A glutamate at the end of a helix stands out in this site on a phage-related protein from Xanthomonadales. In the starting antibody Fv, a serine, an arginine and an asparagine of the heavy chain gather around it, while other loops spread over the neighbouring, mostly helical surface. All structures and binding effects described here are computed, not measured.

Target sequence: MTRESGLNDVHIDHIFAIELALEGLLPLLIDASPKRNEAIALLQTWAELETSKYEEIQLGELANTVLKRVHSMR

Starting Fv: VH: QVQLQQPGAELVKPGASVKLSCKASGYTFTSSSMHWVKQRPGRGLEWIGRINLLADRIAYNEKFKSKATLTVDKPSSTAYMALSSLTSADSAVYYCARTSLEDEYQEFYWGQGTTLTVSS VL: QAVVTQESALTTSPGETVTLTCRSSTGAIKDTQPINWVQEKPDHLFTGLIGGFGNRIPGVPARFSGSLIGDKAALTITGGQTEDEAIYFCALKINGLRVFGGGTKLTVL

Here is the predicted structure of the unmutated complex.
């Protein structure tokens, strides 16, 4: 494994911050949207991705987190 | 109200194939996923697979990939499961079950099941 | 391959509170992971009870609740009734696939 310490940590922190922002903002925006059901349908499709690819597993996990938070707002 | 209509019973011979049906009503068929589940006494429930009708994607439990084939007829709102090369191990009750893709709830609504008997 | 484990049998009495559990072989169940609960009554009558995020399915009595307790999913029946005698299954969603537990036979004496 070849990596540069510090630079990898900054990129990981940026990605984590983006993920936290999406998990916090998307439920609020989706719940208020006239396109709510369409957004939910997309999230449900991502949550049903059957995959071994890391990025698709992460997309499915993000989708489930957002779906749960949309549910919790009701 | 969600309704999933399945034939009550099917009797077939070993080595044959069968196509089990599940007719849906009371919801938007194409904005949902249809699941199939096997139940044998003492063996609990086994998830066979699912068709996501919005994405037209099919997922199978690896155990059933060579046994089951899932299809749909969208105009008639009917899902099908074909089982091939039947043996006595395929004798079971088979359920269809629906989850909505239009809401966040991920709720299962169940058919009444088809009892499949594989017998000479 | 993930295995979902439930108590094989539990006994309760009318009016008592009982908790059924559901454990994953893949580790602790996350609070963002969908967990479904299903009731089977005699003659293979399956009824959904709890949706993926603890929501009661319409028509399900308020005495049924789904939660996460420690590393396990839990179905709690508060003030159980004689008609609650049934087999209860949980199902987990793991990487887009569904895995059912072996079921818990609840006896209400």
């Amino acid at each position: 494994m070849t990596r540069e310490s510090g630079l990898n940590d900054v990129h990981i922190d940026h990605i984590f911050a983006i993920e936290l922002a999406l998990e916090g903002l998307l439920p609020l925006l989706i719940d208020a949207s006239p396109k709510r059901n369409e957004a939910i349908a997309l999230l449900q499709t991502w949550a049903e991705l059957e995959t071994s690819k890391y990025e698709e597993i992460q997309l499915g996990e993000l989708a489930n987190t957002v779906l749960k938070r949309v549910h919790s707002m009701r | 109200q969600v309704q999933l209509q399945q034939p009550g019973a099917e009797l077939v011979k070993p080595g044959a194939s069968v196509k089990l049906s599940c007719k849906a009503s009371g919801y938007t068929f194409t904005s949902s996923s249809m699941h199939w589940v096997k139940q044998r006494p003492g063996r609990g429930l086994e998830w066979i697979g699912r068709i996501n009708l919005l994405a037209d994607r099919i997922a199978y439990n690896e155990k059933f990939k060579s046994k089951a084939t899932l299809t749909v007829d969208k105009p008639s709102s009917t899902a099908y499961m074909a089982l091939s090369s039947l043996t006595s191990a395929d004798s079971a009750v088979y359920y269809c079950a629906r989850t909505s893709l239009e809401d966040e709830y991920q709720e299962f609504y169940w058919g009444q099941g088809t009892t499949l008997t594989v017998s000479s | 391959q993930a295995v979902v484990t439930q108590e094989s049998a539990l006994t309760t009495s009318p009016g008592e509170t009982v908790t059924l559990t559901c454990r994953s072989s893949t580790g602790a169940i996350k609070d963002t992971q969908p967990i479904n609960w299903v009731q089977e009554k005699p003659d293979h009558l399956f009824t959904g009870l709890i949706g993926g995020f603890g929501n009661r399915i319409p028509g399900v009595p308020a005495r049924f609740s789904g939660s996460l307790i420690g590393d396990k999913a839990a179905l709690t029946i508060t003030g159980g009734q004689t008609e609650d005698e049934a087999i209860y299954f949980c199902a987990l969603k793991i990487n887009g696939l569904r895995v059912f537990g072996g079921g818990t036979k609840l006896t209400v004496l």

Numbering runs sequentially along each chain and follows no antibody scheme. Antibody residues are marked heavy or light, and the rest, including that glutamate, Glu48, belong to the target. Each variant is built on the working design, the best one so far, and compared with it.

The first variant combines heavy Asn52Tyr in CDR-H2, heavy Leu101Tyr in CDR-H3 and light Thr32Val in CDR-L1, and predicted affinity falls. In the starting design, heavy Asn52 hydrogen-bonds to Glu48, heavy Leu101 lies against Gln44 and shares a backbone hydrogen bond with Ala41, and light Thr32 rests on Thr65. The variant cannot be placed reliably on the target, so its contacts are unknown. The tyrosines may be too bulky for these positions. The starting design stays.

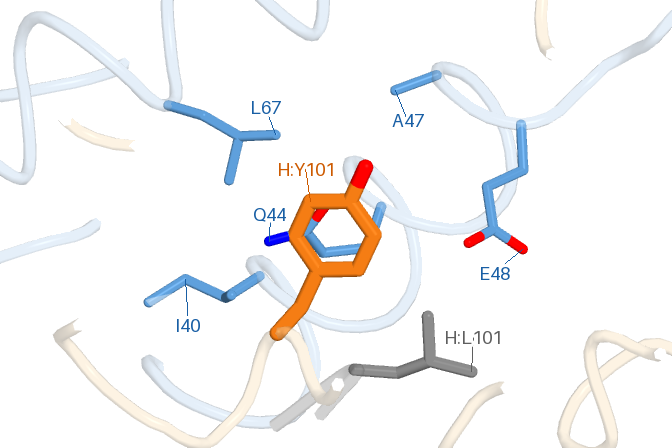
Heavy Leu101Tyr, laid onto the earlier design's pose, with the old side chain in gray, the new one in orange and target Ile40, Gln44, Ala47, Glu48 and Leu67 in blue. These views use one predicted model apiece and draw its polar contacts as dashes; only those that persist from model to model count as bonds in the text.

With heavy Thr99Tyr and Asp103Phe in CDR-H3 and light Leu97His in CDR-L3, predicted affinity falls sharply. Beforehand, heavy Thr99 only grazes Glu48, the backbone of heavy Asp103 hydrogen-bonds to Gln44, and light Leu97 sits against Glu50. No dependable binding geometry emerges afterwards. The new aromatic rings could crowd or reshape CDR-H3, but no single change can be blamed, and none is kept.

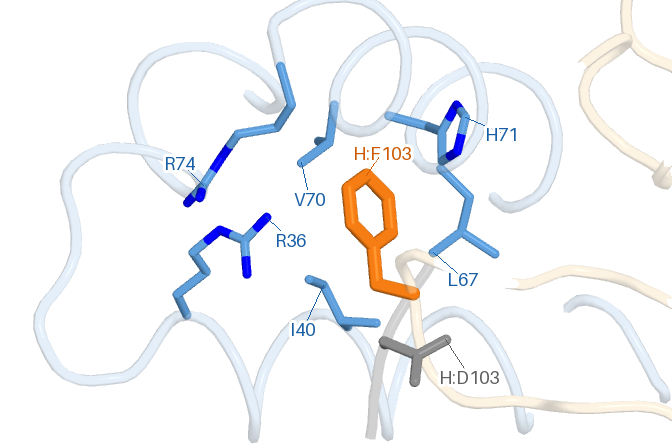
Heavy Asp103Phe with target Arg36, Ile40, Leu67, Val70, His71 and Arg74.

Heavy Ala55Asp in CDR-H2 comes with heavy Glu102Ile in CDR-H3, and predicted affinity rises. The alanine hardly reaches Thr45, whereas the longer aspartate settles against it. The isoleucine, like the glutamate before it, only brushes Asn37 and Ile40, and now Ala41 too. Elsewhere, heavy Leu101 loses its backbone bond with Ala41 and heavy Gln106 its packing against Gln44. The closer fit at Thr45 may contribute, though these mixed contacts do not clearly explain the gain. Both changes enter the working design.

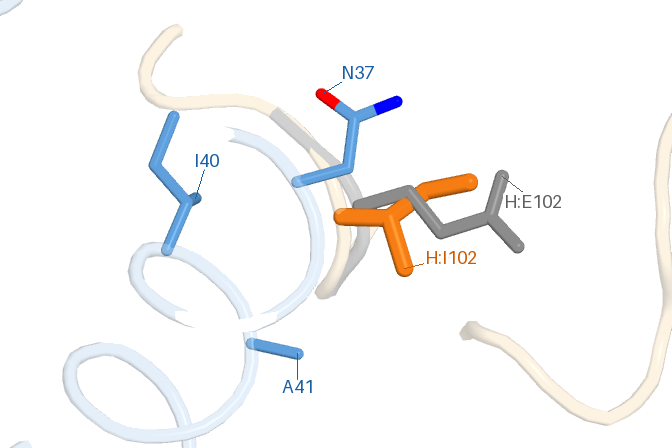
Heavy Glu102Ile beside target Asn37, Ile40 and Ala41.

Pairing heavy Leu101Ser with light Asn95His in CDR-L3 brings a large fall in predicted affinity. In the working design, the leucine leans on Gln44 and the asparagine on Ile57, but the variant's placement is too uncertain to show what replaces these contacts. Serine offers much less nonpolar surface than leucine, which is one possible cost. The pair is dropped.

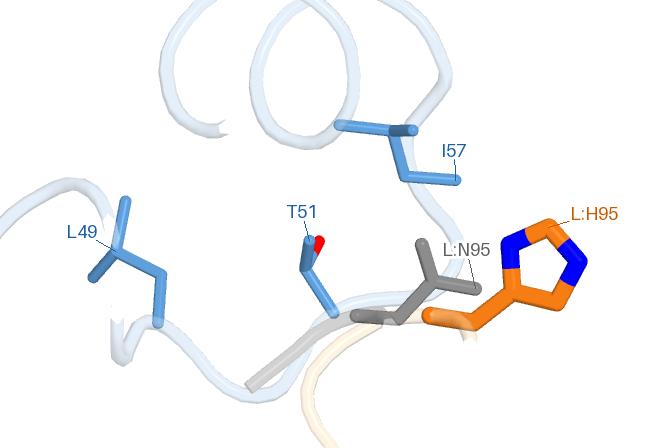
Light Asn95His with target Leu49, Thr51 and Ile57.

The next variant carries the reversion heavy Ile102Glu, heavy Glu104Leu in CDR-H3 and light Ile35Leu in CDR-L1. Predicted affinity rises. Heavy Glu104 forms a salt bridge with Arg36 and lies against Val70 and His71. Leucine gives up the bridge, keeps that packing and adds Ile40, which suggests that this largely nonpolar patch suits a hydrocarbon side chain better than a carboxylate. The restored heavy Glu102 meets Asn37, while light position 35 has no lasting contact in either form.

Other contacts shift too. Heavy Asn52 gains a hydrogen bond to Thr45, heavy Leu101 packs against Ala41 and heavy Gln106 returns to Gln44, while light Asp31 loses its backbone bond to Lys68 and light Thr32 eases off Thr65. All three changes are carried forward and share the credit.

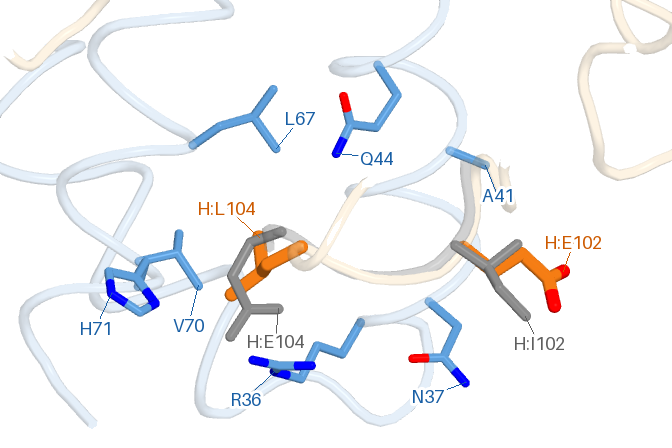
Heavy Glu104Leu and Ile102Glu among target Arg36, Asn37, Ala41, Val70 and His71.

When heavy Ser33His in CDR-H1, heavy Asn52Leu and light Asn95Phe are made together, predicted affinity falls steeply. Heavy Ser33 and Asn52 both hydrogen-bond to Glu48, the latter also to Thr45, while light Asn95 by now only skims Leu49 and Glu50. The variant has no trustworthy pose. A leucine side chain cannot donate a hydrogen bond and histidine needs more room than serine, so the polar cluster around Glu48 is plausibly disrupted. The working design stands.

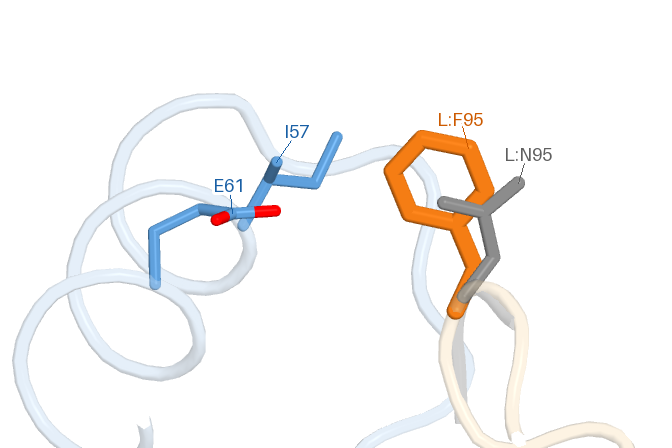
Light Asn95Phe, laid onto the earlier design's pose, with target Ile57 and Glu61.

Heavy Asp103Thr joins two reversions, heavy Asp55Ala and Leu104Glu, and predicted affinity falls by a wide margin. The threonine preserves the hydrogen bond to Gln44, which comes from the backbone. The alanine retains only a faint touch on Thr45, and the glutamate regains the Arg36 salt bridge but no longer covers Ile40. Heavy Glu102 also comes away from Asn37, while light Thr32 returns to Thr65. The recovered contacts apparently do not repay the lost packing, and the variant is set aside.

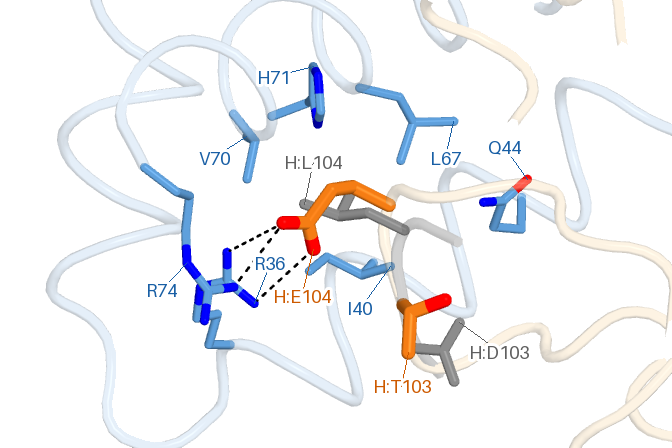
Heavy Leu104Glu and Asp103Thr with target Arg36, Ile40, Gln44, Val70 and His71.

For heavy Arg57Trp in CDR-H2 with light Thr32Ser, the result is a large fall in predicted affinity. Heavy Arg57 lies along Leu49 and forms a salt bridge with Glu56, whereas light Thr32 has only glancing contact with Asn64, Thr65 and Lys68. How the variant sits is unresolved. Tryptophan cannot supply the arginine's charge, making it the likelier cause, but neither change is tested alone or retained.

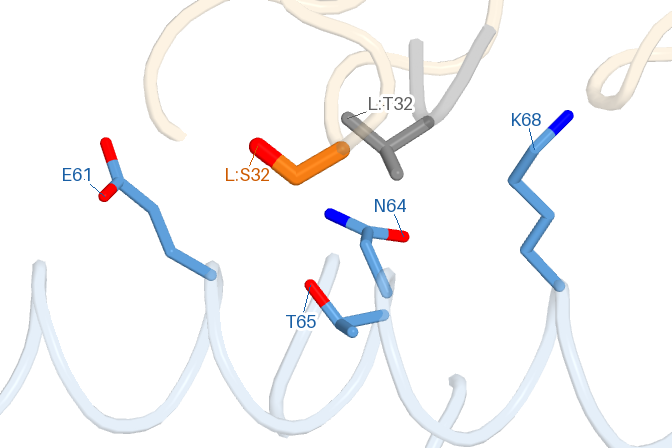
Light Thr32Ser near target Glu61, Asn64, Thr65 and Lys68.

Heavy Arg50Val and Leu54Gly shorten two CDR-H2 side chains, and predicted affinity falls sharply. Heavy Arg50 engages Glu48 closely, pairing with its charge, lying against it and hydrogen-bonding to its backbone. Heavy Leu54 covers Ala41. No reliable complex is available for the variant, but valine lacks the arginine's reach and charge, and glycine has no side chain to offer Ala41. Both changes are discarded.

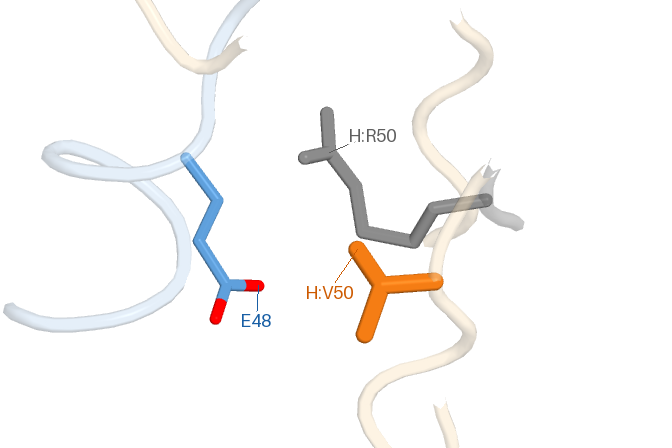
Heavy Arg50Val with target Glu48.

A variant with heavy Arg57Thr and, in CDR-L2, light Phe53Leu shows a steep fall in predicted affinity. The threonine holds no stable contact, leaving both Leu49 and Glu56 behind. The leucine keeps the phenylalanine's contacts with Leu67 and Lys68 and adds Asn64. Heavy Arg50 loses its packing against Glu48 and its bond to that residue's backbone, and heavy Leu54 leaves Ala41.

New hydrogen bonds link heavy Thr99 to Glu48, heavy Gln106 to Asn64 and the light Asp31 backbone to Lys68. They seem not to compensate for a loosened CDR-H2, and the working design is unchanged.

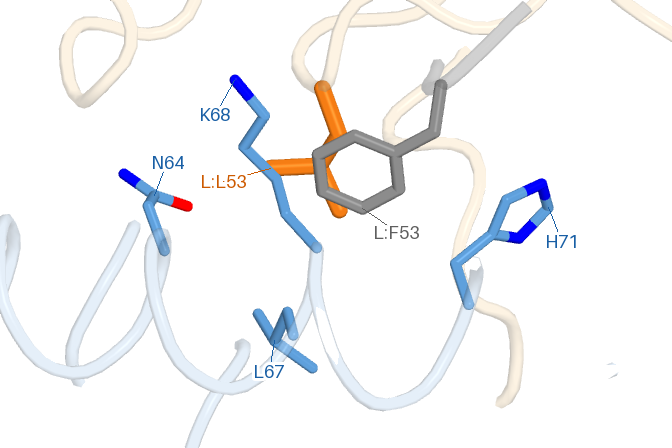
Light Phe53Leu with target Asn64, Leu67, Lys68 and His71.

With heavy Ser100Asp and Glu102Met, both in CDR-H3, predicted affinity rises. Neither serine nor aspartate makes a persistent contact, and methionine rests on Asn37 as glutamate does, so the contacts leave the gain unexplained. A neutral side chain may be cheaper to shield from water beside Asn37, or the aspartate may influence the loop's shape. Both changes join the working design.

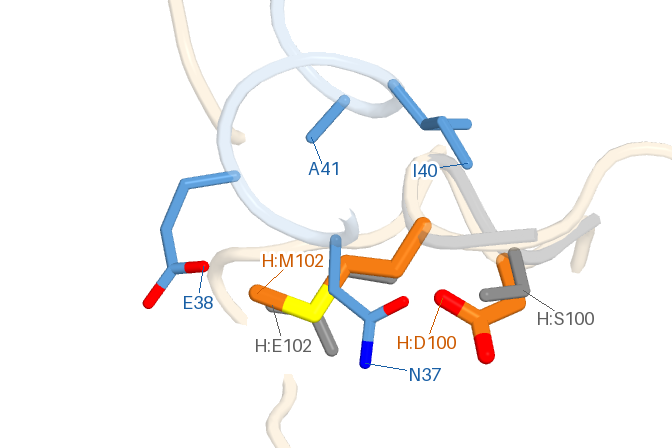
Heavy Glu102Met and Ser100Asp with target Asn37, Glu38, Ile40 and Ala41.

Heavy Met102Glu, Leu104Ile and Gln106Gly alter the same loop, and predicted affinity falls. The glutamate still meets Asn37. The isoleucine keeps Ile40, Val70 and His71 and adds Leu67 and a backbone hydrogen bond to Gln44, but the glycine scarcely reaches Gln44, where glutamine packs. Heavy Tyr105 gains a hydrogen bond to His71, while light Asn55 loses its bond and packing there and heavy Arg57 its bridge to Glu56. Richer contacts at one position can thus accompany a poorer prediction overall, and isoleucine need not be at fault. None of the changes is kept.

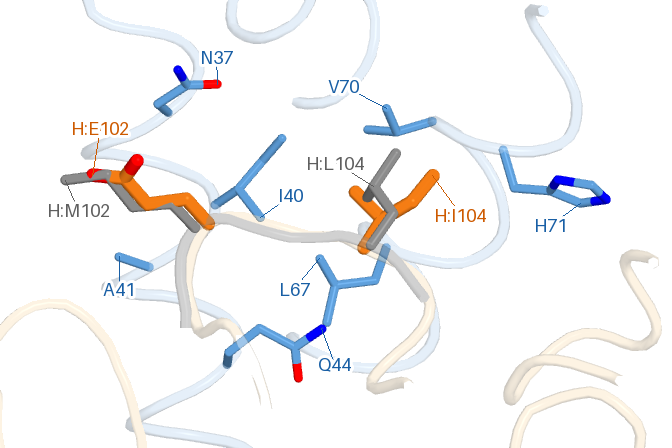
Heavy Leu104Ile and Met102Glu with target Asn37, Ile40, Gln44, Leu67, Val70 and His71.

Combining heavy Leu104Glu with light Lys30Thr in CDR-L1 makes predicted affinity fall. The glutamate bridges to Arg36 and touches Ile40 and His71, but loses Val70. Light Lys30 pairs with Glu61 in the starting design, yet has no regular partner at this stage, and neither does threonine. The heavy-chain change is therefore the more likely cause, again suggesting that nonpolar packing here outweighs the salt bridge. The working design keeps its leucine and lysine.

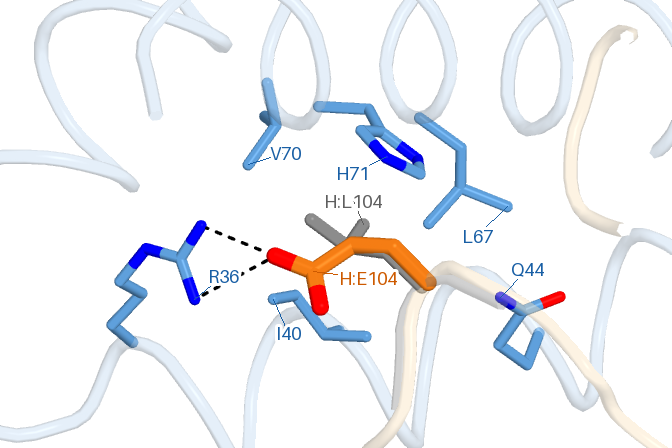
Heavy Leu104Glu with target Arg36, Ile40, Val70 and His71.

Heavy Arg50Thr is paired with light Asp31Asn in CDR-L1, and predicted affinity falls a long way. Each change neutralizes a salt-bridge partner: heavy Arg50 pairs with Glu48, and light Asp31 pairs with and lies against Lys68. The variant's binding mode is uncertain, so lost charge pairing is a reasonable but unconfirmed explanation. Neither change goes forward.

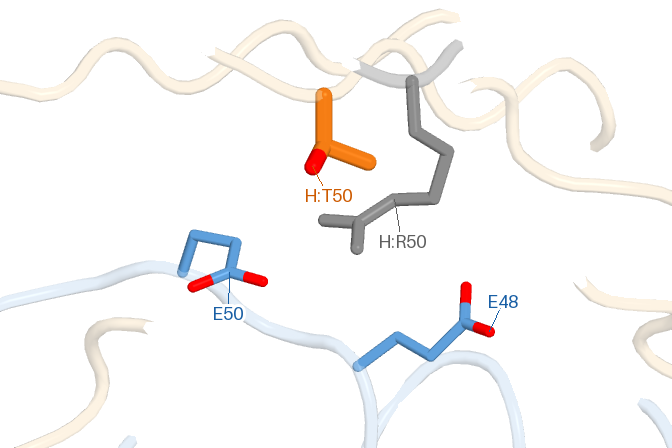
Heavy Arg50Thr beside target Glu48 and Glu50.

Heavy Arg50Phe with heavy Leu104Thr produces a large fall in predicted affinity. Phenylalanine still lies against Glu48, but supplies neither the salt bridge nor the bond to its backbone. Threonine keeps the leucine's neighbours, Ile40, Val70 and His71, and adds a hydrogen bond to His71. Heavy Arg57 loses its bridge to Glu56, and light Lys93 its contact with Glu48. Bulk alone seems a poor substitute for the arginine, although the smaller, more polar threonine may also cost something. The variant is not adopted.

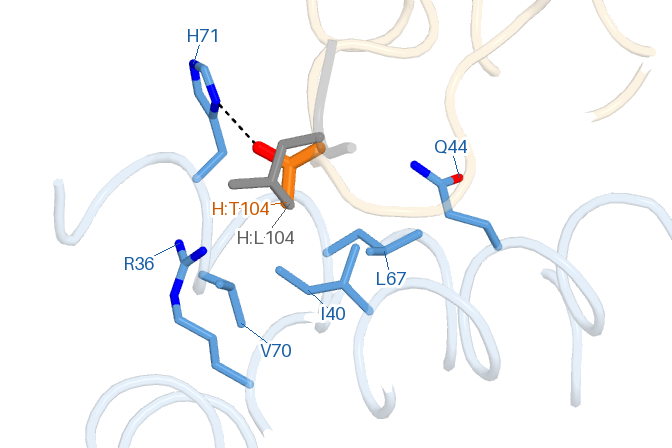
Heavy Leu104Thr with target Ile40, Leu67, Val70 and His71.

The best design overall carries heavy Ala55Asp, Ser100Asp, Glu102Met and Glu104Leu, plus light Ile35Leu. Its predicted affinity is far above that of the start, and its interface is modelled with confidence.

Final Fv: VH: QVQLQQPGAELVKPGASVKLSCKASGYTFTSSSMHWVKQRPGRGLEWIGRINLLDDRIAYNEKFKSKATLTVDKPSSTAYMALSSLTSADSAVYYCARTDLMDLYQEFYWGQGTTLTVSS VL: QAVVTQESALTTSPGETVTLTCRSSTGAIKDTQPLNWVQEKPDHLFTGLIGGFGNRIPGVPARFSGSLIGDKAALTITGGQTEDEAIYFCALKINGLRVFGGGTKLTVL

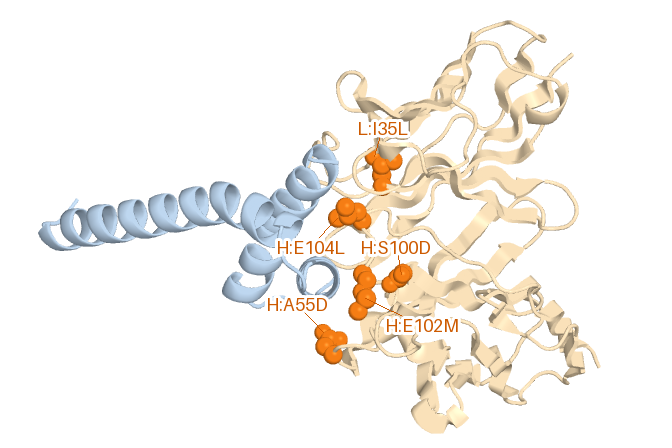
The whole final complex, with the target in pale blue, the binder in pale orange and side chains that differ from the start as orange spheres.

Against this target, the predictions favor a positive charge and compact hydrogen-bond donors around Glu48, supplied by heavy Arg50, Ser33 and Asn52. They also favor a long cationic side chain at heavy 57 for Leu49 and Glu56, and leucine at heavy 104 for the patch formed by Ile40, Val70 and His71. Along the helix leading to Glu48, the favored design puts heavy Met102 on Asn37, heavy Leu54 and Leu101 on Ala41, heavy Gln106 and the heavy Asp103 backbone on Gln44, and heavy Asp55 on Thr45. On the other helix, acidic light Asp31 meets Lys68, aromatic light Phe53 covers Leu67, and polar light Asn55 bonds to His71.

Because changes always come in groups, preferences at single positions remain inferences. Taken together, the predictions argue against replacing heavy Arg50 or Arg57, crowding Glu48 with bulky side chains, trimming the residues that cover Ala41 and Gln44, or trading the leucine at heavy 104 for a salt bridge to Arg36.